# Antibody variants against a bacterial carrier domain-containing protein

The target is a bacterial carrier domain-containing protein: MTRDQVIERLTDVLIDTFDDDDLVYRDDLTARDVAGWDSLSNIRFMVAVEQAFGTRLTIAQWQSMARVGDLVDLLTPAA

The starting antibody Fv, numbered sequentially along each chain: VH: QITLKESGPTLVKPTQTLTLTCTFSGFSENDIYILVSWIRQPPGKALEWLALIDIPSKVENNPSLKSRLTVTKDTSKNQVVLTMTNMDPVDTATYYCARVNDEFFYGYWGQGTLVTVSS VL: DIQMTQSPSSLSTSVGDRVTITCRASQGIRKYLAWYQQKPGKAPKLLIYEISNLASGVASRFSGSGSGTDFTFTISSLQPEDVATYFCQQILSVPVTFGQGTKLEIK

The two are predicted to dock like this:
């Protein structure tokens, strides 16, 4: 998958998890930018991401991210 | 198998501080989705959610009780500790710890411990 | 905060009767609705999650339906062992909130 394909799929997960059809992707997007992103919905998001990409991230990988762009980079295969 | 058990005093006096411990097992270090909550039920009344803790890190408290509640964890002992200050007879309740299941609903509950607040 | 309002508060009916309990949320909660059974002196037991899915080991006479803010719990044919208090619960967001319960008894 290309980075743009990862962004498209991840944006669908964000929209579905947080019920925000108007959400627009930005690399610098954080939980503070998304209404309803609390501890409970964060775990739902994490599970939905892993299911959507057929992958499992470690606790250290989840904790290392400051913004959604970091997650896109982790999900994008190296060239 | 996932198990939870509450422990602590069953009788406290008004103004005292309650400390309850939830001891849990049956998860792996790769199970980052462990959510444990404290939930209480006054006799004959509705369940009231008090707090949740995400293992490994975040705590959310019921905002109506935020000034009285502290929730901490000791991952080395598989324990979550509830501290509730300035106890009053209206706080008499059965206190449960509970964990969400894979569908993110409370599928796992401790047996509960009745705490009576009385002079 | 999302309030959960349950109706009726108590219900007395006969073995074999259909039982219906309703729950209303103060705002939309999507699929994040559960029903619990609680017997005296016991912890709640999860019966139904995501509005209509039976939890593992739960008898098929239990069912749930609804959407948005209005939800219904049904026992198709009441059995003696179903005497309990039933609670709805939202888990869309913190604080997690429960209905006040419906006490179900047999005449």
């Amino acid at each position: 998958m290309t980075r743009d394909q990862v962004i498209e799929r991840l944006t669908d997960v964000l929209i579905d998890t947080f019920d925000d059809d108007d959400l627009v992707y930005r690399d610098d997007l954080t939980a503070r930018d998304v209404a309803g992103w609390d501890s409970l919905s964060n775990i739902r998001f994490m599970v939905a991401v892993e299911q959507a990409f057929g992958t499992r991230l470690t606790i250290a990988q989840w904790q290392s991210m400051a913004r959604v762009g970091d997650l896109v980079d982790l999900l994008t295969p190296a060239a | 198998q996932i198990t939870l058990k509450e422990s602590g005093p069953t009788l406290v006096k008004p103004t005292q501080t309650l400390t309850l411990t939830c001891t849990f097992s049956g998860f792996s270090e790769n199970d980052i989705y462990i959510l444990v909550s404290w939930i209480r039920q006054p006799p004959g009344k509705a369940l009231e959610w008090l707090a949740l803790i995400d293992i490994p890190s975040k705590v959310e408290n019921n905002p109506s009780l935020k000034s009285r509640l502290t929730v901490t964890k000791d991952t080395s002992k598989n324990q979550v500790v509830l501290t509730m200050t300035n106890m009053d007879p209206v706080d008499t309740a059965t206190y449960y710890c509970a964990r969400v299941n894979d569908e993110f609903f409370y599928g796992y509950w401790g047996q509960g411990t009745l705490v009576t607040v009385s002079s | 905060d999302i309030q959960m309002t349950q109706s009726p508060s108590s219900l007395s009916t006969s073995v074999g009767d259909r039982v219906t309990i309703t729950c209303r949320a103060s705002q939309g909660i999507r699929k994040y609705l559960a029903w619990y059974q609680q017997k005296p002196g016991k912890a709640p037991k999860l019966l139904i999650y995501e509005i209509s899915n039976l939890a593992s080991g739960v008898a098929s006479r239990f069912s749930g339906s609804g959407s948005g803010t209005d939800f219904t719990f049904t026992i198709s044919s009441l059995q003696p062992e179903d005497v309990a208090t039933y609670f709805c619960q939202q888990i869309l967001s913190v604080p997690v909130t429960f209905g006040q319960g419906t006490k179900l008894e047999i005449k």

Every structure here is predicted, and every binding outcome is inferred from those structures rather than measured.

## CDR-H1 and CDR-L3

The first design changes H:Asn30 to Gln and H:Tyr33 to His (H: and L: mark the antibody chains; target residues have no prefix). Predicted binding is unchanged. Either amide at H:30 only grazes Arg56. Histidine keeps the tyrosine's contacts with Met46 and Val47 but loses Ile43 and the hydrogen bond to Glu50, suggesting that this bond is dispensable. The start remains the parent sequence, which only an improved design replaces.

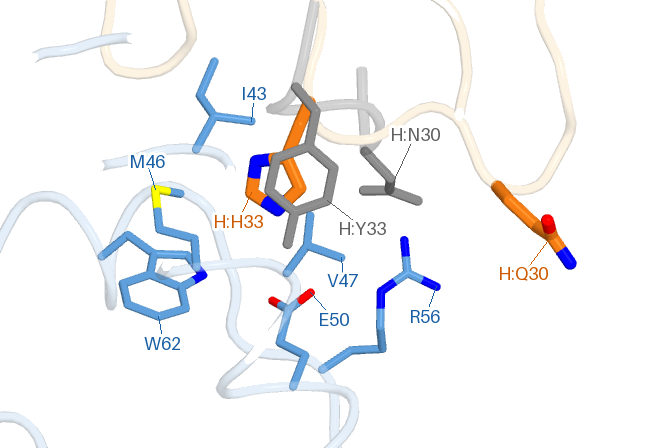
H:Asn30 to Gln and H:Tyr33 to His near Met46, Val47, Glu50 and Arg56, with old side chains gray, new ones orange and target residues blue. Dashes in these pictures mark polar contacts in a single prediction; some don't hold up in repeat predictions, and the text doesn't count them.

Changing L:Ile91 to Val and L:Leu92 to Asn is predicted to be harmless. The shorter valine no longer reaches Leu40, though its backbone still hydrogen-bonds to Arg44. The corresponding bond from L:92 disappears, perhaps offset by new contacts from H:Asp54 to Ser39 and H:Phe104 to Arg44.

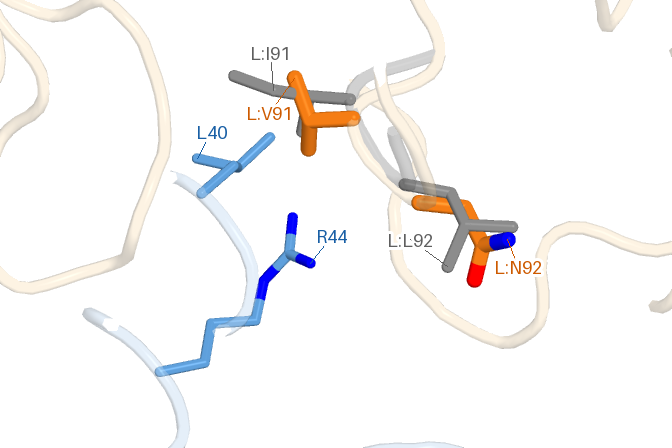
L:Ile91 to Val and L:Leu92 to Asn, with Leu40 and Arg44.

On its own, L:Leu92 to Asn also leaves predicted binding unchanged. The backbone bond to Arg44 is lost again, now with nothing gained elsewhere, so it appears to contribute little.

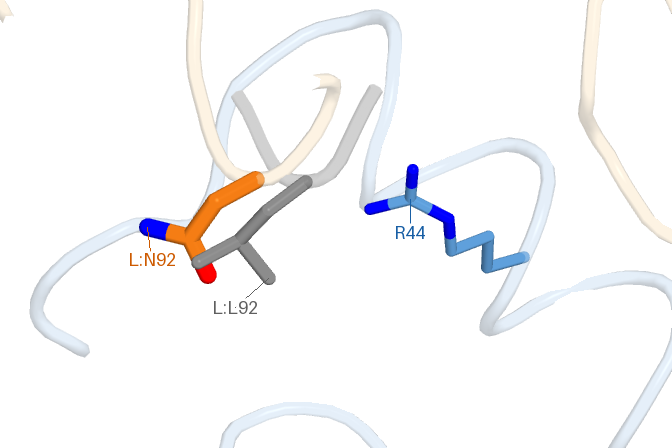
L:Leu92 to Asn beside Arg44.

Next, H:Glu29 to Asp with H:Asn30 to Gly is computed to be neutral. Neither acid at H:29 engages the target steadily, and the glycine merely brushes Arg56 and Ile59, as befits a peripheral position.

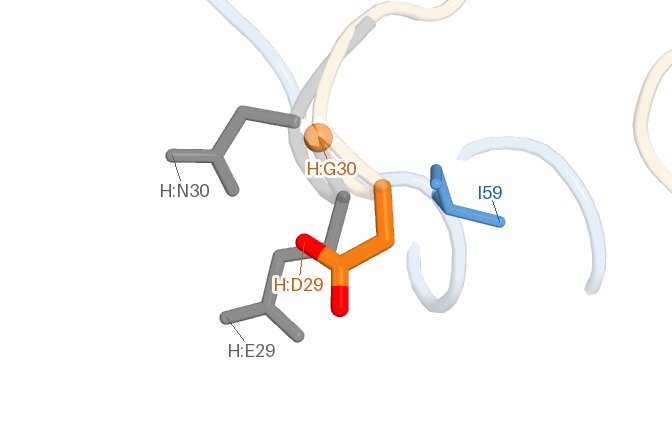
H:Glu29 to Asp and H:Asn30 to Gly, with Ile59.

## Around Ser39, Leu40 and Arg44

Combining H:Ile34 to Phe with H:Asp54 to Asn is expected to enhance affinity, and both edits enter the parent sequence. Asparagine stays against Ile43 and adds a hydrogen bond to the Ser39 backbone; a neutral amide may suit this partly hydrophobic spot. Neither residue at H:34 makes steady target contact, so any effect there is probably indirect. Nearby packing shifts: H:Ile32 trades Ile59 for Val47, H:Tyr33 leaves Ile43 and Met46, H:Ile55 reaches Ile43, and H:Phe104 reaches Arg44. Neither edit can take sole credit.

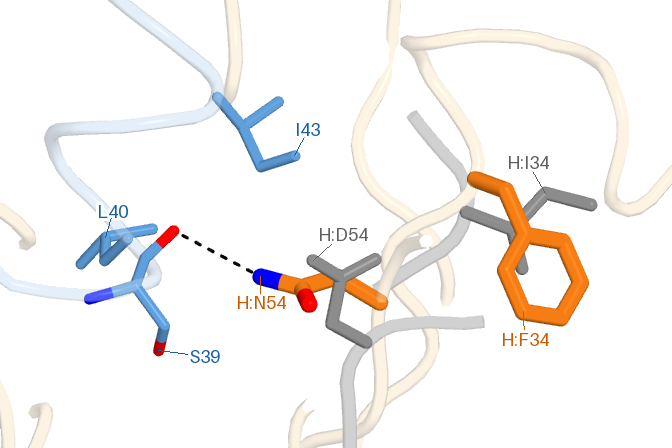
H:Ile34 to Phe and H:Asp54 to Asn, with Ser39, Leu40 and Ile43.

H:Leu35 to Phe together with L:Tyr32 to Phe is disfavored by the calculation. H:Phe35 meets Leu40 more fully than leucine does, and L:Phe32 still lies against Arg44, while H:Ile55 loses Ile43. These contacts do not clearly explain the decline; crowding by the new ring or loss of the tyrosine hydroxyl could be responsible.

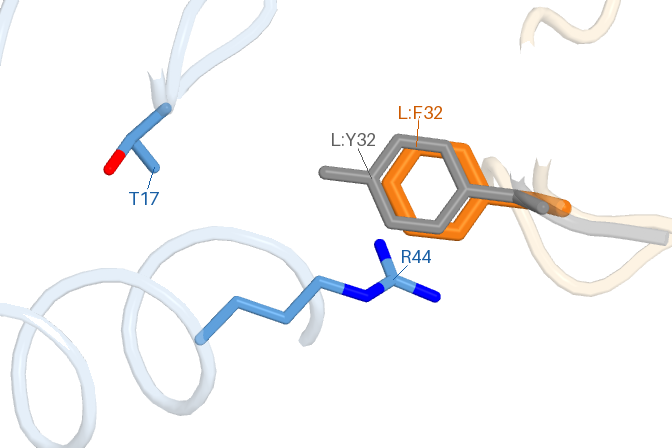
L:Tyr32 to Phe, with Thr17 and Arg44.

With L:Ile91 to Ser and L:Val94 to Tyr, predicted binding is reduced. Serine gives up Leu40 for an additional hydrogen bond to Arg44, while tyrosine keeps valine's Leu40 contact and bonds to Ser39. Meanwhile, the bonds from H:Asn54 to Ser39 and L:Leu92 to Arg44 vanish. The new polar contacts may not repay the packing and bonds they displace.

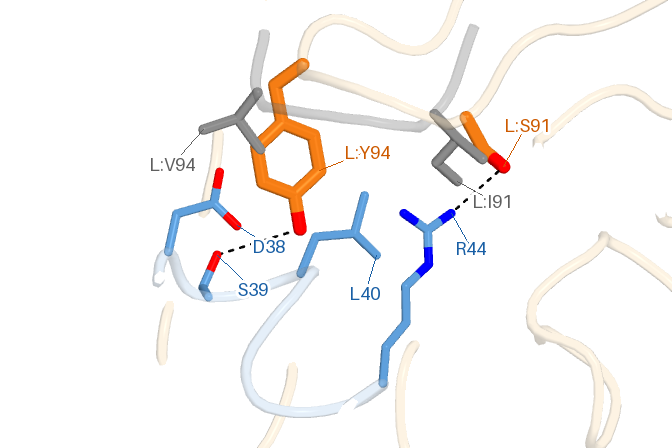
L:Ile91 to Ser and L:Val94 to Tyr, with Ser39, Leu40 and Arg44.

Pairing L:Val94 to Tyr with H:Tyr33 to Pro is likewise computed to be unfavorable. L:Tyr94 touches Asp38 and Leu40 and bonds to Ser39 and the Leu40 backbone. Proline, which may distort the loop, abandons Val47, as does neighboring H:Ile32. L:Tyr94 is suspect because both designs share it, but it is never tested alone.

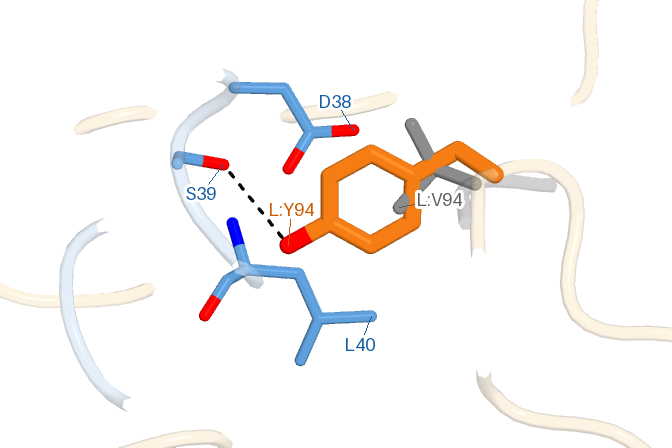
L:Val94 to Tyr, with Asp38, Ser39 and Leu40.

The single edit H:Phe104 to Leu is predicted to be helpful and joins the parent sequence. Leucine retains Ile43 and Arg44 but releases Val47, and H:Ile55 loses Ile43. Lost contacts hardly explain a gain; possibly the smaller, more flexible side chain fits against this helix with less strain.

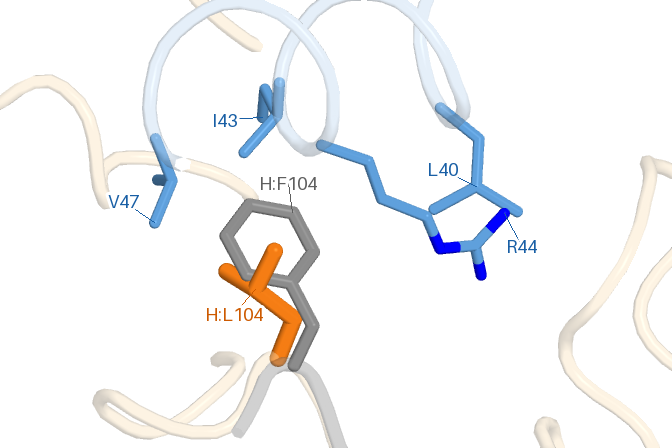
H:Phe104 to Leu, with Ile43, Arg44 and Val47.

## CDR-H2 and the CDR1 loops

Predicted binding is improved by H:Tyr33 to Arg with H:Pro56 to Phe, and both are carried forward. Proline reaches only Gln63, whereas phenylalanine spreads across Met46, Ile59, Trp62 and Gln63, a largely hydrophobic patch well suited to an aromatic ring. Arginine preserves the Val47 contact but brings positive charge near Arg56. Elsewhere, H:Leu35 settles against Leu40, and H:Glu60 approaches the similarly charged Asp38. The ring is the more plausible contributor, though this pair cannot establish that.

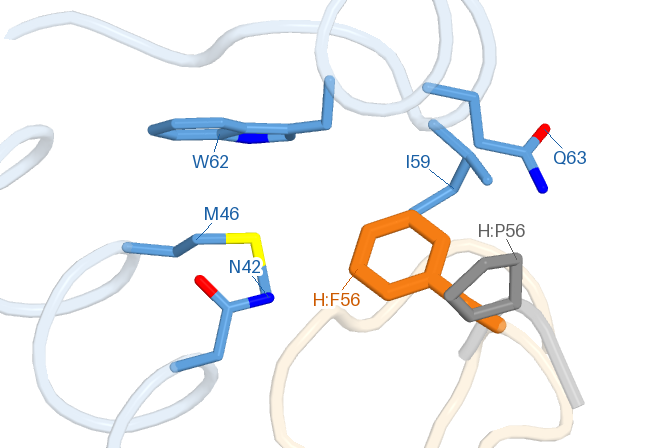
H:Pro56 to Phe, with Met46, Ile59, Trp62 and Gln63.

Against this new parent sequence, H:Leu35 to Ile plus H:Asn54 to Glu is computed to be neutral. Both positions keep Ile43, but isoleucine loses Leu40 and glutamate loses the bond to the Ser39 backbone. Neither interaction seems essential here.

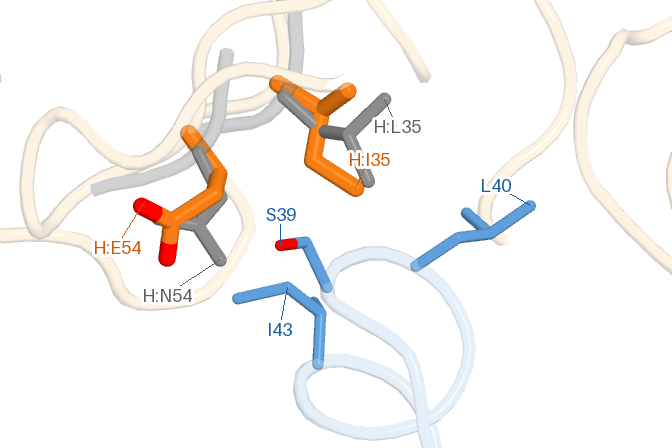
H:Leu35 to Ile and H:Asn54 to Glu, with Ser39, Leu40 and Ile43.

Returning H:Asn54 to Asp while changing H:Ile55 to Thr leaves predicted binding about the same. Aspartate gives up Ile43 and bonds to the Ser39 side chain instead of its backbone, while threonine maintains the Ile59 contact. Acids thus appear tolerated at H:54, which cautions against attributing the earlier gain simply to removing a charge.

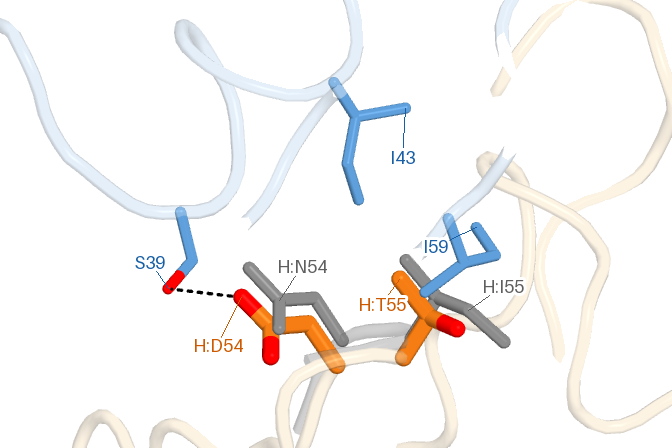
H:Asn54 to Asp and H:Ile55 to Thr, with Ser39, Ile43 and Ile59.

H:Asn30 to Met is expected to make little difference to affinity. Like asparagine, methionine only skims Ile59, so its extra hydrophobic surface probably goes unused. H:Ile32 slips off Glu50 at no apparent cost.

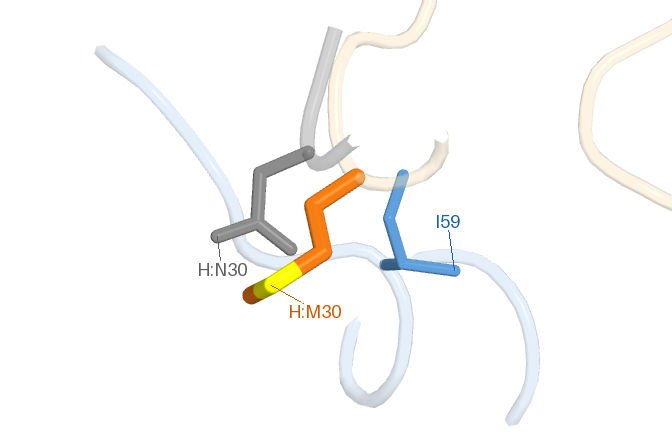
H:Asn30 to Met near Ile59.

The edit H:Asn54 to Arg is predicted to be harmful. Arginine still touches Ile43 and bonds to Ser39, now through the serine's side chain, but H:Leu35 loses Leu40 and H:Phe56 loses Met46. Since Asn, Asp and Glu are all accommodated, the longer, positively charged side chain may be disturbing its neighbors' packing.

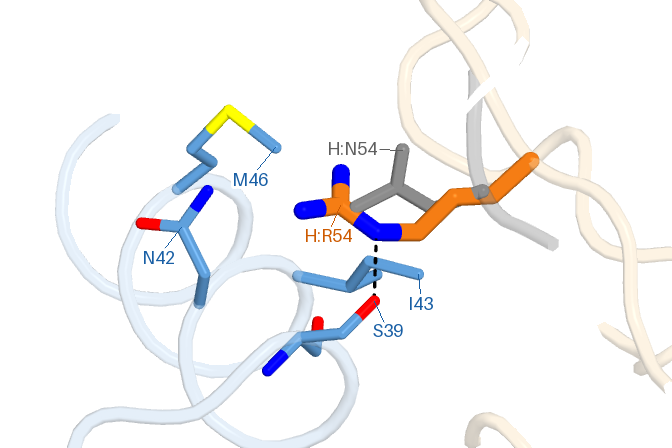
H:Asn54 to Arg, with Ser39, Ile43 and Met46.

Changing H:Asn30 to Ile and H:Phe56 to Val is expected to reduce affinity. H:30 stays marginal, while valine keeps only Gln63, surrendering Met46, Ile59 and Trp62. H:Asn54 also loses its bond to Ser39. Given the tolerance of H:30 in other designs, removing the ring is the likelier cause.

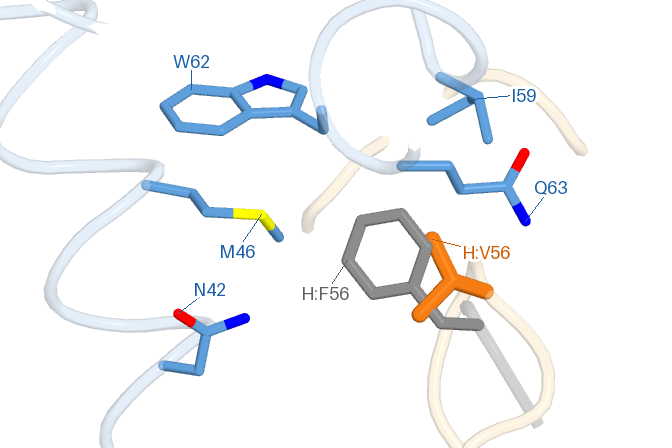
H:Phe56 to Val, with Met46, Ile59, Trp62 and Gln63.

H:Phe56 to Tyr with L:Arg30 to His is strongly disfavored by the calculation. Tyrosine covers the same residues as phenylalanine, although H:Asn54 disengages from Ser39 and Ile43. Histidine stays against Asp19 and hydrogen-bonds to it, but forfeits arginine's salt bridge with Asp16 and its bonds to the Asp16 and Thr17 backbone. A shorter, mostly neutral side chain probably serves this acidic patch poorly, though a hydroxyl on the hydrophobic patch could also be costly.

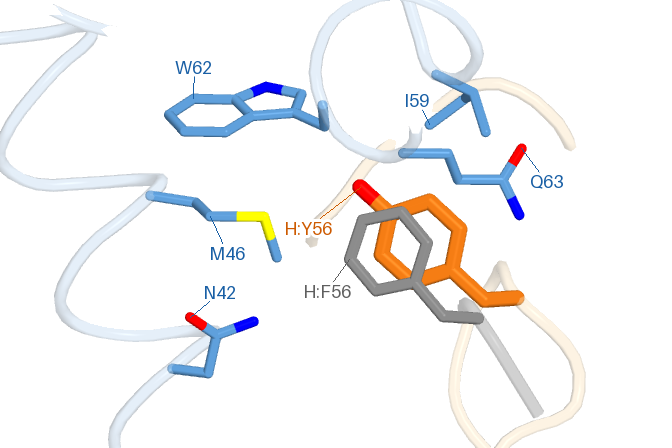
H:Phe56 to Tyr, with Met46, Ile59, Trp62 and Gln63.

H:Leu52 to Ile is predicted to be harmless, and the parent sequence stands. Either isomer rests against Leu40. H:Ile32 exchanges Glu50 for Ile59 and H:Leu104 loses Ile43, with no evident net effect.

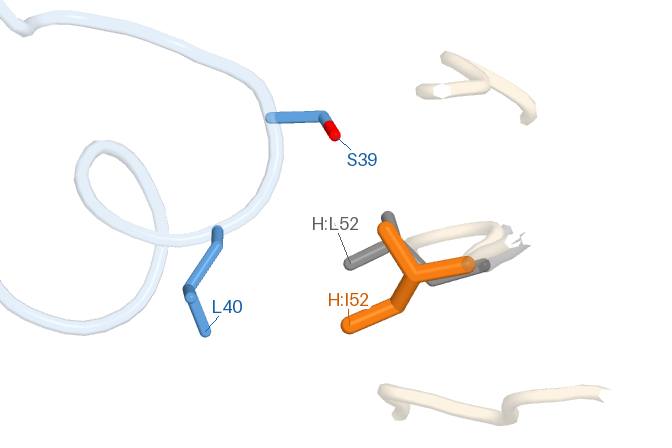
H:Leu52 to Ile, with Ser39 and Leu40.

## The whole interface

The best design carries H:Tyr33 to Arg, H:Ile34 to Phe, H:Asp54 to Asn, H:Pro56 to Phe and H:Phe104 to Leu. Its predicted binding is greatly improved over the start, and its interface is modelled with confidence.

Its sequence is: VH: QITLKESGPTLVKPTQTLTLTCTFSGFSENDIRFLVSWIRQPPGKALEWLALINIFSKVENNPSLKSRLTVTKDTSKNQVVLTMTNMDPVDTATYYCARVNDELFYGYWGQGTLVTVSS VL: DIQMTQSPSSLSTSVGDRVTITCRASQGIRKYLAWYQQKPGKAPKLLIYEISNLASGVASRFSGSGSGTDFTFTISSLQPEDVATYFCQQILSVPVTFGQGTKLEIK

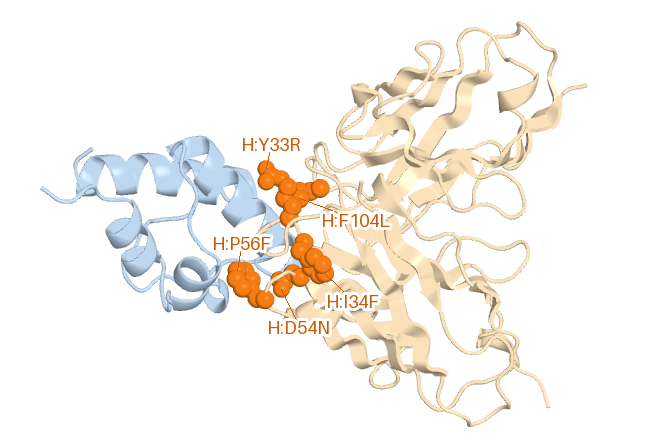
The final complex, with the target pale blue, the binder pale orange and side chains that differ from the start as orange spheres.

The predictions favor hydrophobic coverage of the target's helices: phenylalanine at H:56 over Met46, Ile59 and Trp62, leucine rather than phenylalanine at H:104 against Ile43 and Arg44, and H:Ile32 on Met46 and Val47. Modest aliphatic side chains at H:35, H:52 and L:94 surround Leu40. Polar contacts complete the favored arrangement, with L:Arg30 at Asp16 and Thr17, H:Asn54 and H:Glu60 at Ser39, and the CDR-L3 backbone holding Arg44 beside L:Tyr32.

The calculations tolerate variety at H:30 and acids at H:54, but argue against arginine at H:54. On the less certain evidence of paired edits, they also discourage replacing L:Arg30 with histidine, shrinking H:Phe56 or adding a hydroxyl to it, placing aromatics at H:35 or L:94, and introducing H:Pro33, L:Phe32 or L:Ser91. Added hydrogen bonds alone do not ensure better predicted binding.